# Mutating a minibinder against an Aeromonas RelE/ParE toxin

The target was a type II toxin-antitoxin system RelE/ParE family toxin from Aeromonas.

Target sequence: MNQYYNVQLTDTAINSLAICQNYKAKQLGGDFVAAKAAIAALATSAQNDLASRPLSFPLCMTAVEYGMDNVRERISKDGYRTLFTLDEGTNTVYITLVLHQKQNIVQALYTHCIIR

Starting binder sequence: SALVRAFLRRFFRRKGRRASRSDPELRALAAYLNRSGFGERLQARFPGGPEEPPPVPRDVRIPLSNFLDLLEAVEAFERALA

Computed backbone of the complex, before any changes:
Amino acid sequence: MNQYYNVQLTDTAINSLAICQNYKAKQLGGDFVAAKAAIAALATSAQNDLASRPLSFPLCMTAVEYGMDNVRERISKDGYRTLFTLDEGTNTVYITLVLHQKQNIVQALYTHCIIR
Amino acid sequence: SALVRAFLRRFFRRKGRRASRSDPELRALAAYLNRSGFGERLQARFPGGPEEPPPVPRDVRIPLSNFLDLLEAVEAFERALA
């Protein structure tokens, strides 16, 4: 797979990934090994997709409603939403949030990206 | 925690990079490790006083590949302790 884009995590993405790992561990009955493996698999697939074809993923319409019209989303098979922006001038993808689809995306955008 | 910072300084050295205490990437990865439970697991093995994790530095940028390398390093370290 050709990787044309640099994929980077922002501070809000780092915070949300820690929350995702803790939520996954709780979902798995405290199995931190399995939770870490699930987060690693999520991040690996996101790296592969976003480094090669970030424009194939749609805009996050919830973010558009809040005036963030350059935020795109990737949804994994197991329901994790990765929000990112693309800087075409530097061929860089910035992951801004990672959250499960059952989490409140409006609350997450507000908490992590707006009122931080 | 001093233990998480020591782990990360070794991690960066193995990548061929010297990281100062103030390095924003080191601080961000330390915050992740502390917030995701790794710091607690270290302190259970190597007793010391718990510390409130510092916040992730604002506007940090970390290559996703470095984050993935970190997760592999954590797995290898925990396996060596088992």

All structures and mutational effects were computed from models of the interface, not measured in the laboratory.

## 1. I62S+E78R

I62S+E78R was predicted to be strongly deleterious, so the starting design remained the parent sequence. The binder's loop residue I62 had paired its backbone with target L9 and rested against target I14, while E78 in helix 4 only grazed target K36. The variant could not be placed reliably. Losing the hydrophobic side chain at 62 seemed the likelier cause, though the mutations were not separated.

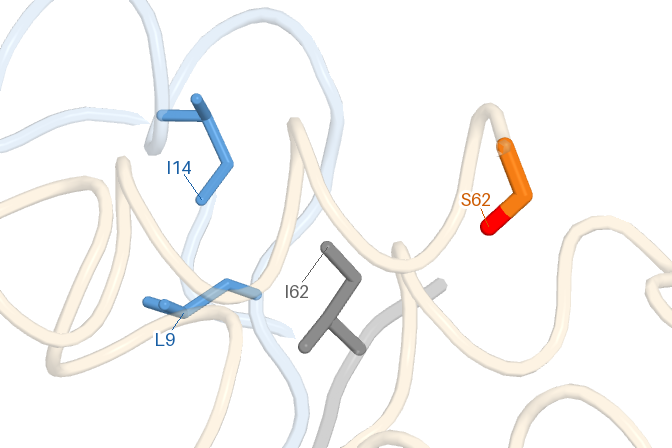
I62S laid onto the parent's pose near target L9 and I14, with the old side chain gray, the new one orange and target residues blue. In every panel, a dashed line is a polar contact in that particular model; the text goes by what most predictions agree on, which may be fewer bonds.

## 2. R61E+L64K

R61E+L64K came out far behind in the prediction. Binder L64, in helix 4, had made a backbone hydrogen bond with target V7 and nestled among V7, L9, A43 and Q47, while the loop's R61 lay against target T10 and Y94. No dependable binding mode emerged, perhaps because lysine brought a charge into a largely nonpolar site.

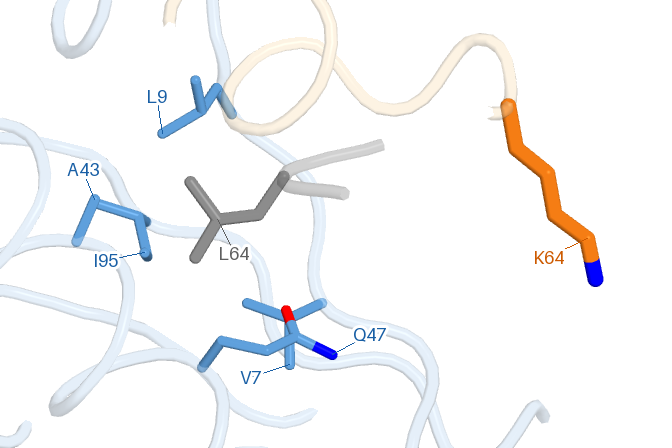
L64K laid onto the parent's pose among target V7, L9, A43, Q47 and I95.

## 3. V56I+I62V

Predicted affinity increased with V56I+I62V, which became the parent sequence. Both loop residues kept their target partners: D11, I14 and N15 for position 56, and L9 and I14 for position 62. Binder R35 gained a hydrogen bond to target N15, and binder L71 reached target K36. Adding a carbon at one site and removing one at the other may have improved the fit around target I14.

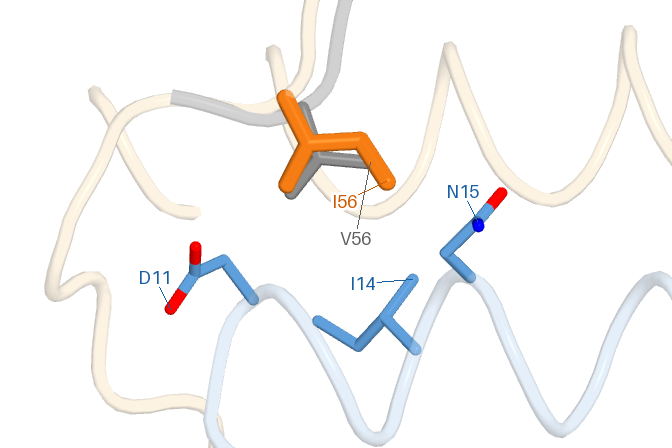
V56I beside target D11, I14 and N15.

## 4. Y32F+R58M+R61S+E75M

With Y32F+R58M+R61S+E75M, the modelled interaction got much weaker. Y32, in binder helix 2, had covered target I14, L17 and A18 and hydrogen-bonded to Q21, and binder E75 had formed a salt bridge with target K36. Phenylalanine and methionine could not supply those polar links, but the loop also lost its arginines near target R116 and Y94, and the complex was too uncertain to apportion blame.

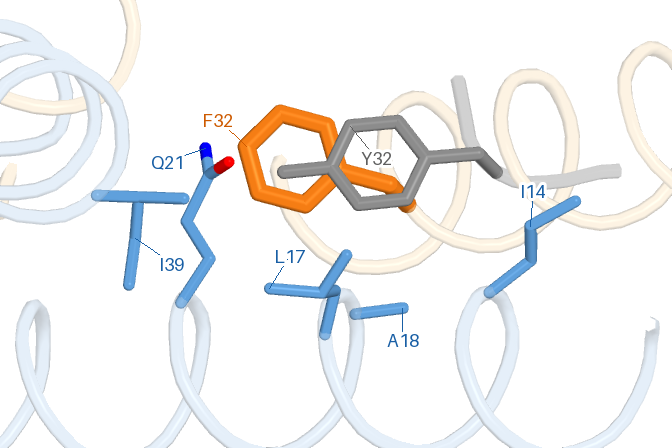
Y32F superimposed on the parent's pose with target I14, L17, A18, Q21 and I39.

## 5. R35M+D59S+V62I+L68F

Predicted affinity decreased sharply for R35M+D59S+V62I+L68F. Binder S59 lost the aspartate's salt bridge to target R116 and its backbone hydrogen bond to D11. Binder M35 touched target N15 and A18 but no longer hydrogen-bonded to N15. In helix 4, F68 met only target A43, where leucine had also reached A40 and T44. Restoring binder I62 left its partners unchanged, so the other losses offered the readier explanation.

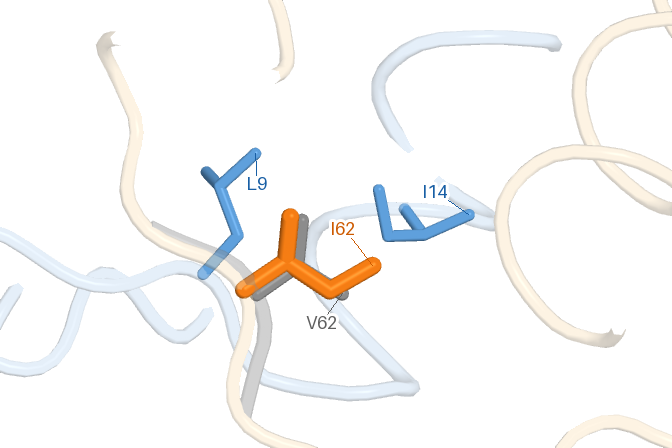
V62I next to target L9 and I14.

## 6. P57H+D59Q

The pair P57H+D59Q fell far behind the parent sequence in the prediction. Binder P57 had only skimmed target D11, whereas D59 had bridged to target R116. The variant found no well-defined position on the target. Removing both a rigid proline and a charge may have unsettled the loop.

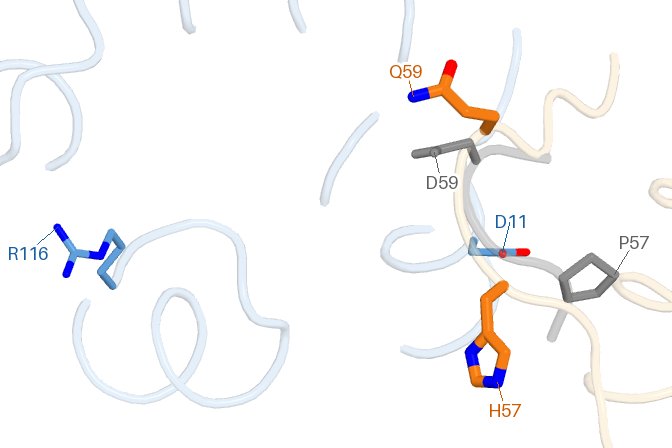
D59Q and P57H with target D11 and R116.

## 7. R21A+E75D

R21A+E75D was predicted to be beneficial and was carried forward. Binder loop position 21 made no lasting target contact as either residue, and the shorter D75 kept the salt bridge to target K36. Binder D59 lost its backbone hydrogen bond to target D11 along with their close approach of like charges, and binder R61 left target T10. These contacts did not clearly explain the gain.

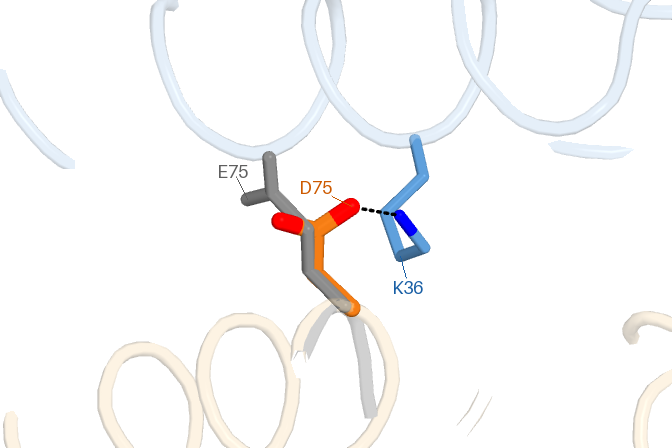
E75D beside target K36.

## 8. R58N+V74E

The modelled interaction got weaker with R58N+V74E. Binder N58 removed a positive charge near target R116 and made only marginal contact, while E74 in helix 4 added a salt bridge to target K36, as did binder E78. However, binder Y32 lost contact with target I14, and binder F67 with target A43. Crowding acids around one lysine may not have repaid the lost nonpolar contact.

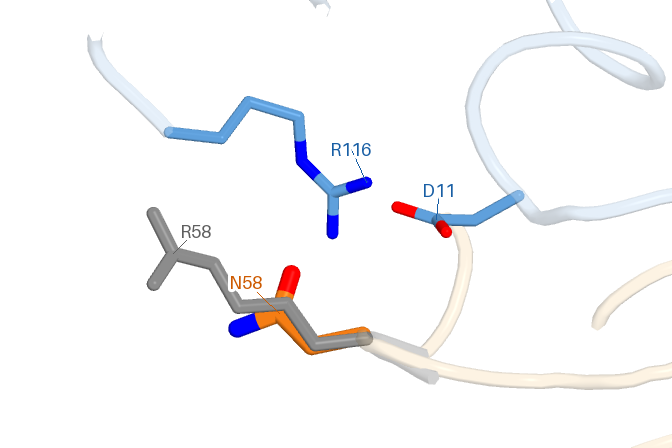
R58N near target D11 and R116.

## 9. S36D+F67L

S36D+F67L brought a large decrease in predicted affinity. F67, in binder helix 4, had spanned target L9, L17, I39 and A43, but leucine reached only L9. In helix 2, binder D36 gained a hydrogen bond to target Q21 and a salt bridge to target K36, although binder R41 left target F32 and approached that same lysine. The underfilled hydrophobic patch probably outweighed the new polar bonds.

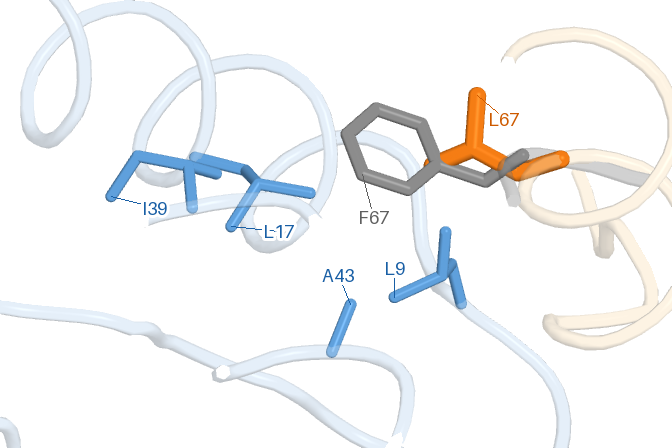
F67L with target L9, L17, I39 and A43.

## 10. P63I+F67W

P63I+F67W was predicted to be severely deleterious. No trustworthy complex was obtained. Tryptophan may have been too bulky for the space binder F67 had filled between target L9, L17, I39 and A43. Alternatively, binder P63, which only brushed target V7 and Q8, may have shaped the loop between the backbone bonds on either side of it.

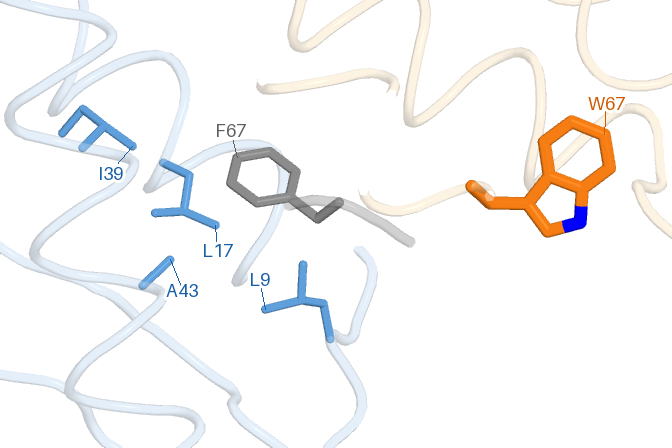
F67W laid onto the parent's pose among target L9, L17, I39 and A43.

## 11. R35Q+D59I+L64M+D75K

The prediction put R35Q+D59I+L64M+D75K far behind. Binder R35 had hydrogen-bonded to target N15 and N22, L64 had sat against target V7, L9 and Q47, and D59 had been only loosely engaged. D75K replaced the salt-bridge partner of target K36 with a like charge, a plausible liability, but the variant's uncertain placement left the cause open.

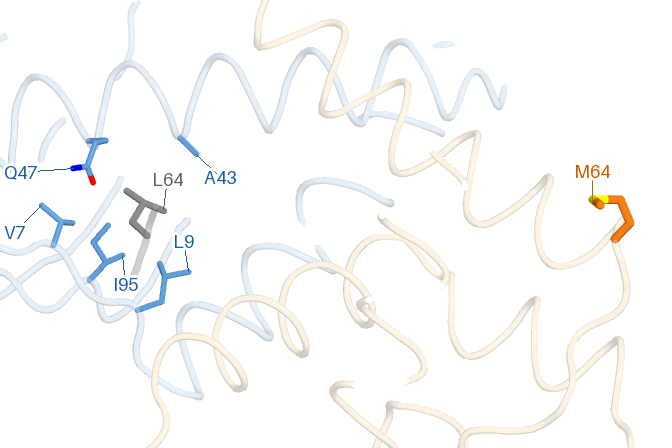
L64M superimposed on the parent's pose with target V7, L9, A43, Q47 and I95.

## 12. F67R+V74I

F67R+V74I made the modelled interaction far weaker. Binder V74 had leaned on target K36, and isoleucine was a mild substitution there. Arginine at binder position 67, however, would have put a charge against target L9, L17 and I39, which more likely explained why the variant did not dock convincingly.

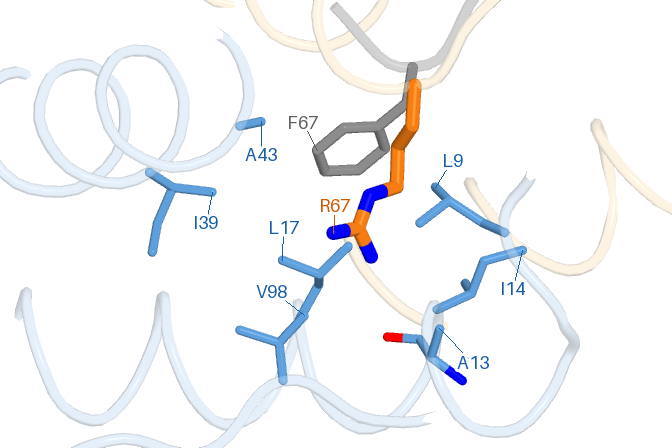
F67R laid onto the parent's pose with target L9, A13, I14, L17, I39, A43 and V98.

## 13. Y32Q+D59E

Predicted affinity dropped steeply with Y32Q+D59E. The binding geometry was unresolved. D59E preserved the charge at a lightly engaged loop position, so suspicion fell on binder Q32, which could still hydrogen-bond but lacked the ring that had covered target I14, L17 and A18.

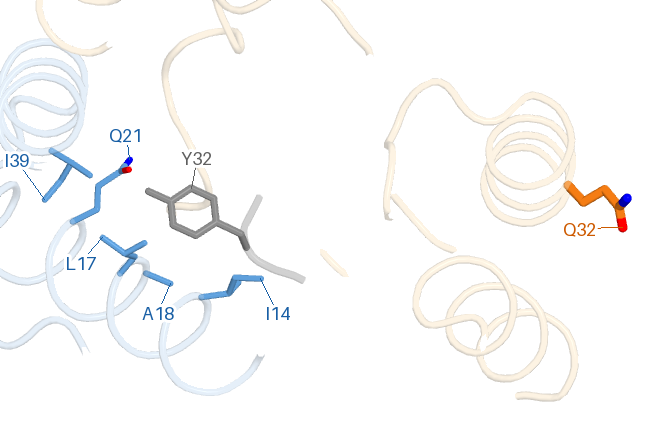
Y32Q overlaid on the parent's pose near target I14, L17, A18, Q21 and I39.

## 14. A6R+N34F+S36T+A73E

A6R+N34F+S36T+A73E came out ahead in the prediction and became the parent sequence. Binder T36, with its extra methyl group, touched target Q21 as well as A18. Binder Y32 also settled against Q21, and D59 regained its backbone hydrogen bond to target D11, while L71 lost target I39. Binder positions 6, 34 and 73 had no persistent target contact before or after. Threonine offered the most direct explanation, although the others could have acted through the fold.

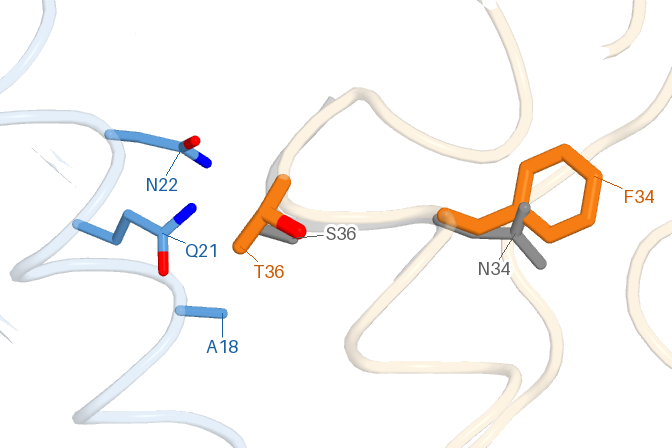
S36T and N34F with target A18, Q21 and N22.

## 15. Y32Q+R35Y+V62M+L71Q

The combination Y32Q+R35Y+V62M+L71Q was predicted to be highly deleterious. The binder shifted on the target. Its M62 still held target L9 and I14, but helix 2 lost much of its grip, with Q32 only grazing target N15 and Y35 making no stable contact. Binder Q71 traded the leucine's contacts with target K36 and A40 for a hydrogen bond to Q21. The loop's backbone pairing was apparently insufficient by itself.

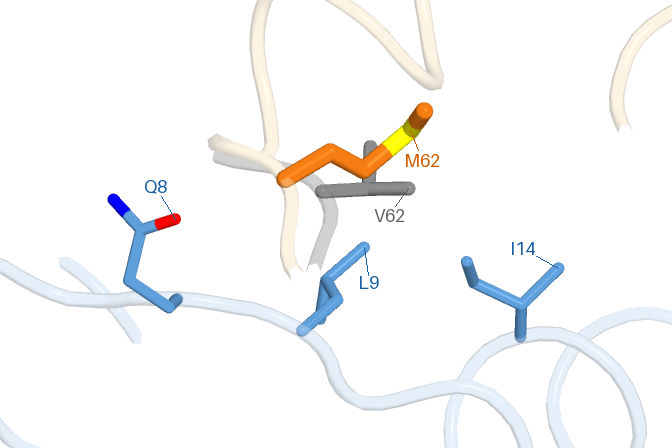
V62M beside target Q8, L9 and I14.

## 16. R61L+F67Q

A much weaker modelled interaction followed R61L+F67Q. Binder R61 had rested on target Y94, and F67 on target L9, L17 and I39. Although the variant could not be positioned with certainty, the result fitted a need for phenylalanine at 67, since variants with smaller, larger, charged and now neutral polar replacements had all fared poorly.

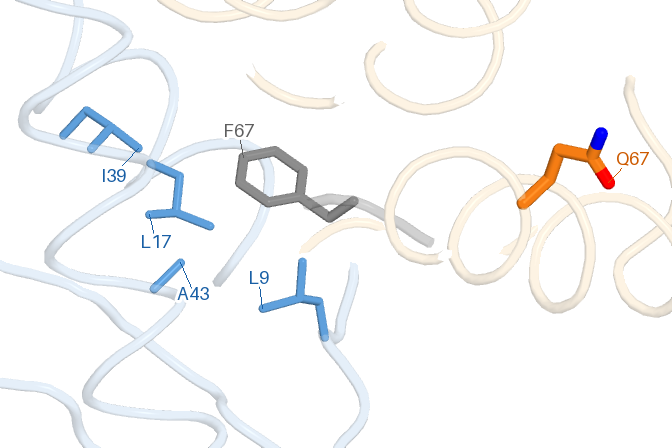
F67Q laid onto the parent's pose among target L9, L17, I39 and A43.

## 17. A28Y+V62I+P63E+L71V

A28Y+V62I+P63E+L71V finished far behind in the prediction. Binder A28, in helix 2, had just reached target I14, so tyrosine may have crowded that spot. Valine at binder position 71 may have fallen short of target K36 and A40, and the loop beside target L9 both regained isoleucine and lost its proline. With no credible complex, these possibilities could not be distinguished.

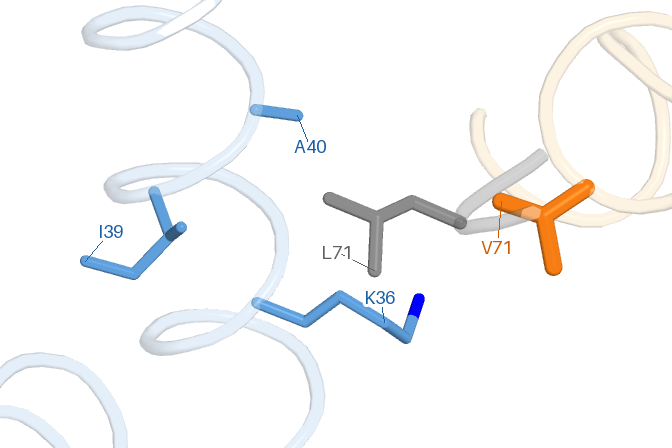
L71V overlaid on the parent's pose near target K36, I39 and A40.

## 18. Y32W+D59L+V62L+L64K

Predicted affinity decreased greatly with Y32W+D59L+V62L+L64K. The binder gave up the hydroxyl suited to target Q21 and the acid paired with target R116, enlarged a side chain against target I14, and again presented lysine to target V7 and L9. Any of these could have contributed to the lack of a settled binding mode.

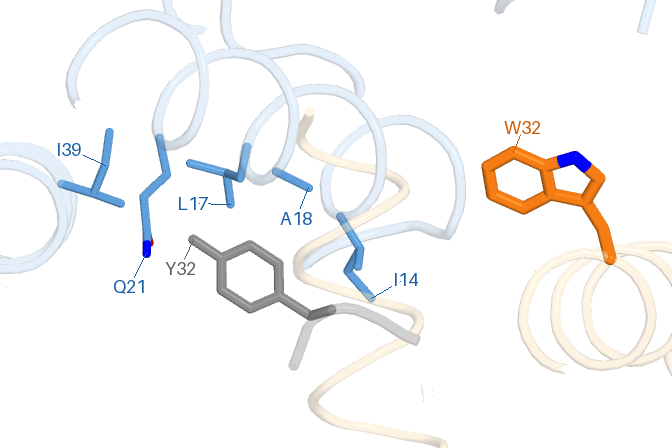
Y32W laid onto the parent's pose with target I14, L17, A18, Q21 and I39.

## The final design and what the target wants

Variant 14 was the best design, far ahead of the start in the prediction. It carried A6R+R21A+N34F+S36T+V56I+I62V+A73E+E75D.

Final sequence: SALVRRFLRRFFRRKGRRASASDPELRALAAYLFRTGFGERLQARFPGGPEEPPPIPRDVRVPLSNFLDLLEEVDAFERALA

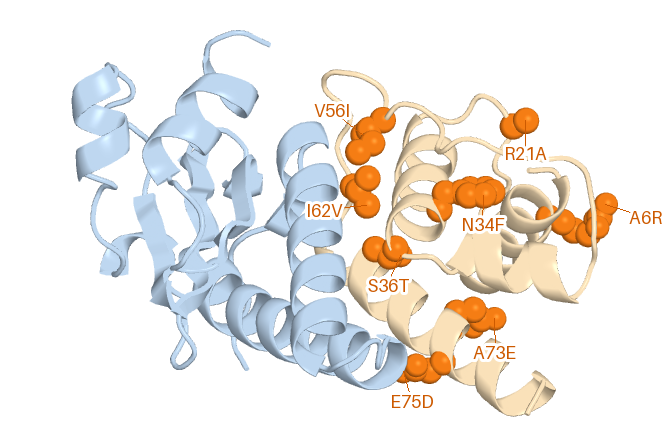
The whole final complex, with the target pale blue, the binder pale orange and side chains that differ from the start as orange spheres.

Because mutations always came in groups, preferences at single positions remained inferences. The predictions favored a hydrophobic face on binder helix 4, with L64 against target V7 and L9, F67 over target L9, L17 and I39, and L68 and L71 around target A40. In the binder loop they favored β-branched I56 and V62 flanking target I14, with the backbones of binder 62 and 64 bonded to the target's strand.

On helix 2, the favored binder had Y32 providing both a ring and a hydrogen bond to target Q21, a small T36 beside it, and R35 bonding to target N15 and N22. At the edges, binder acids at 59 and 75 paired with target R116 and K36.

The predictions disfavored variants that replaced binder Y32, L64, F67 or the prolines at 57 and 63, or that put polar or charged side chains into the hydrophobic contacts. They favored small changes in side-chain size that preserved the existing chemistry over extra salt bridges gained at the cost of nonpolar contact.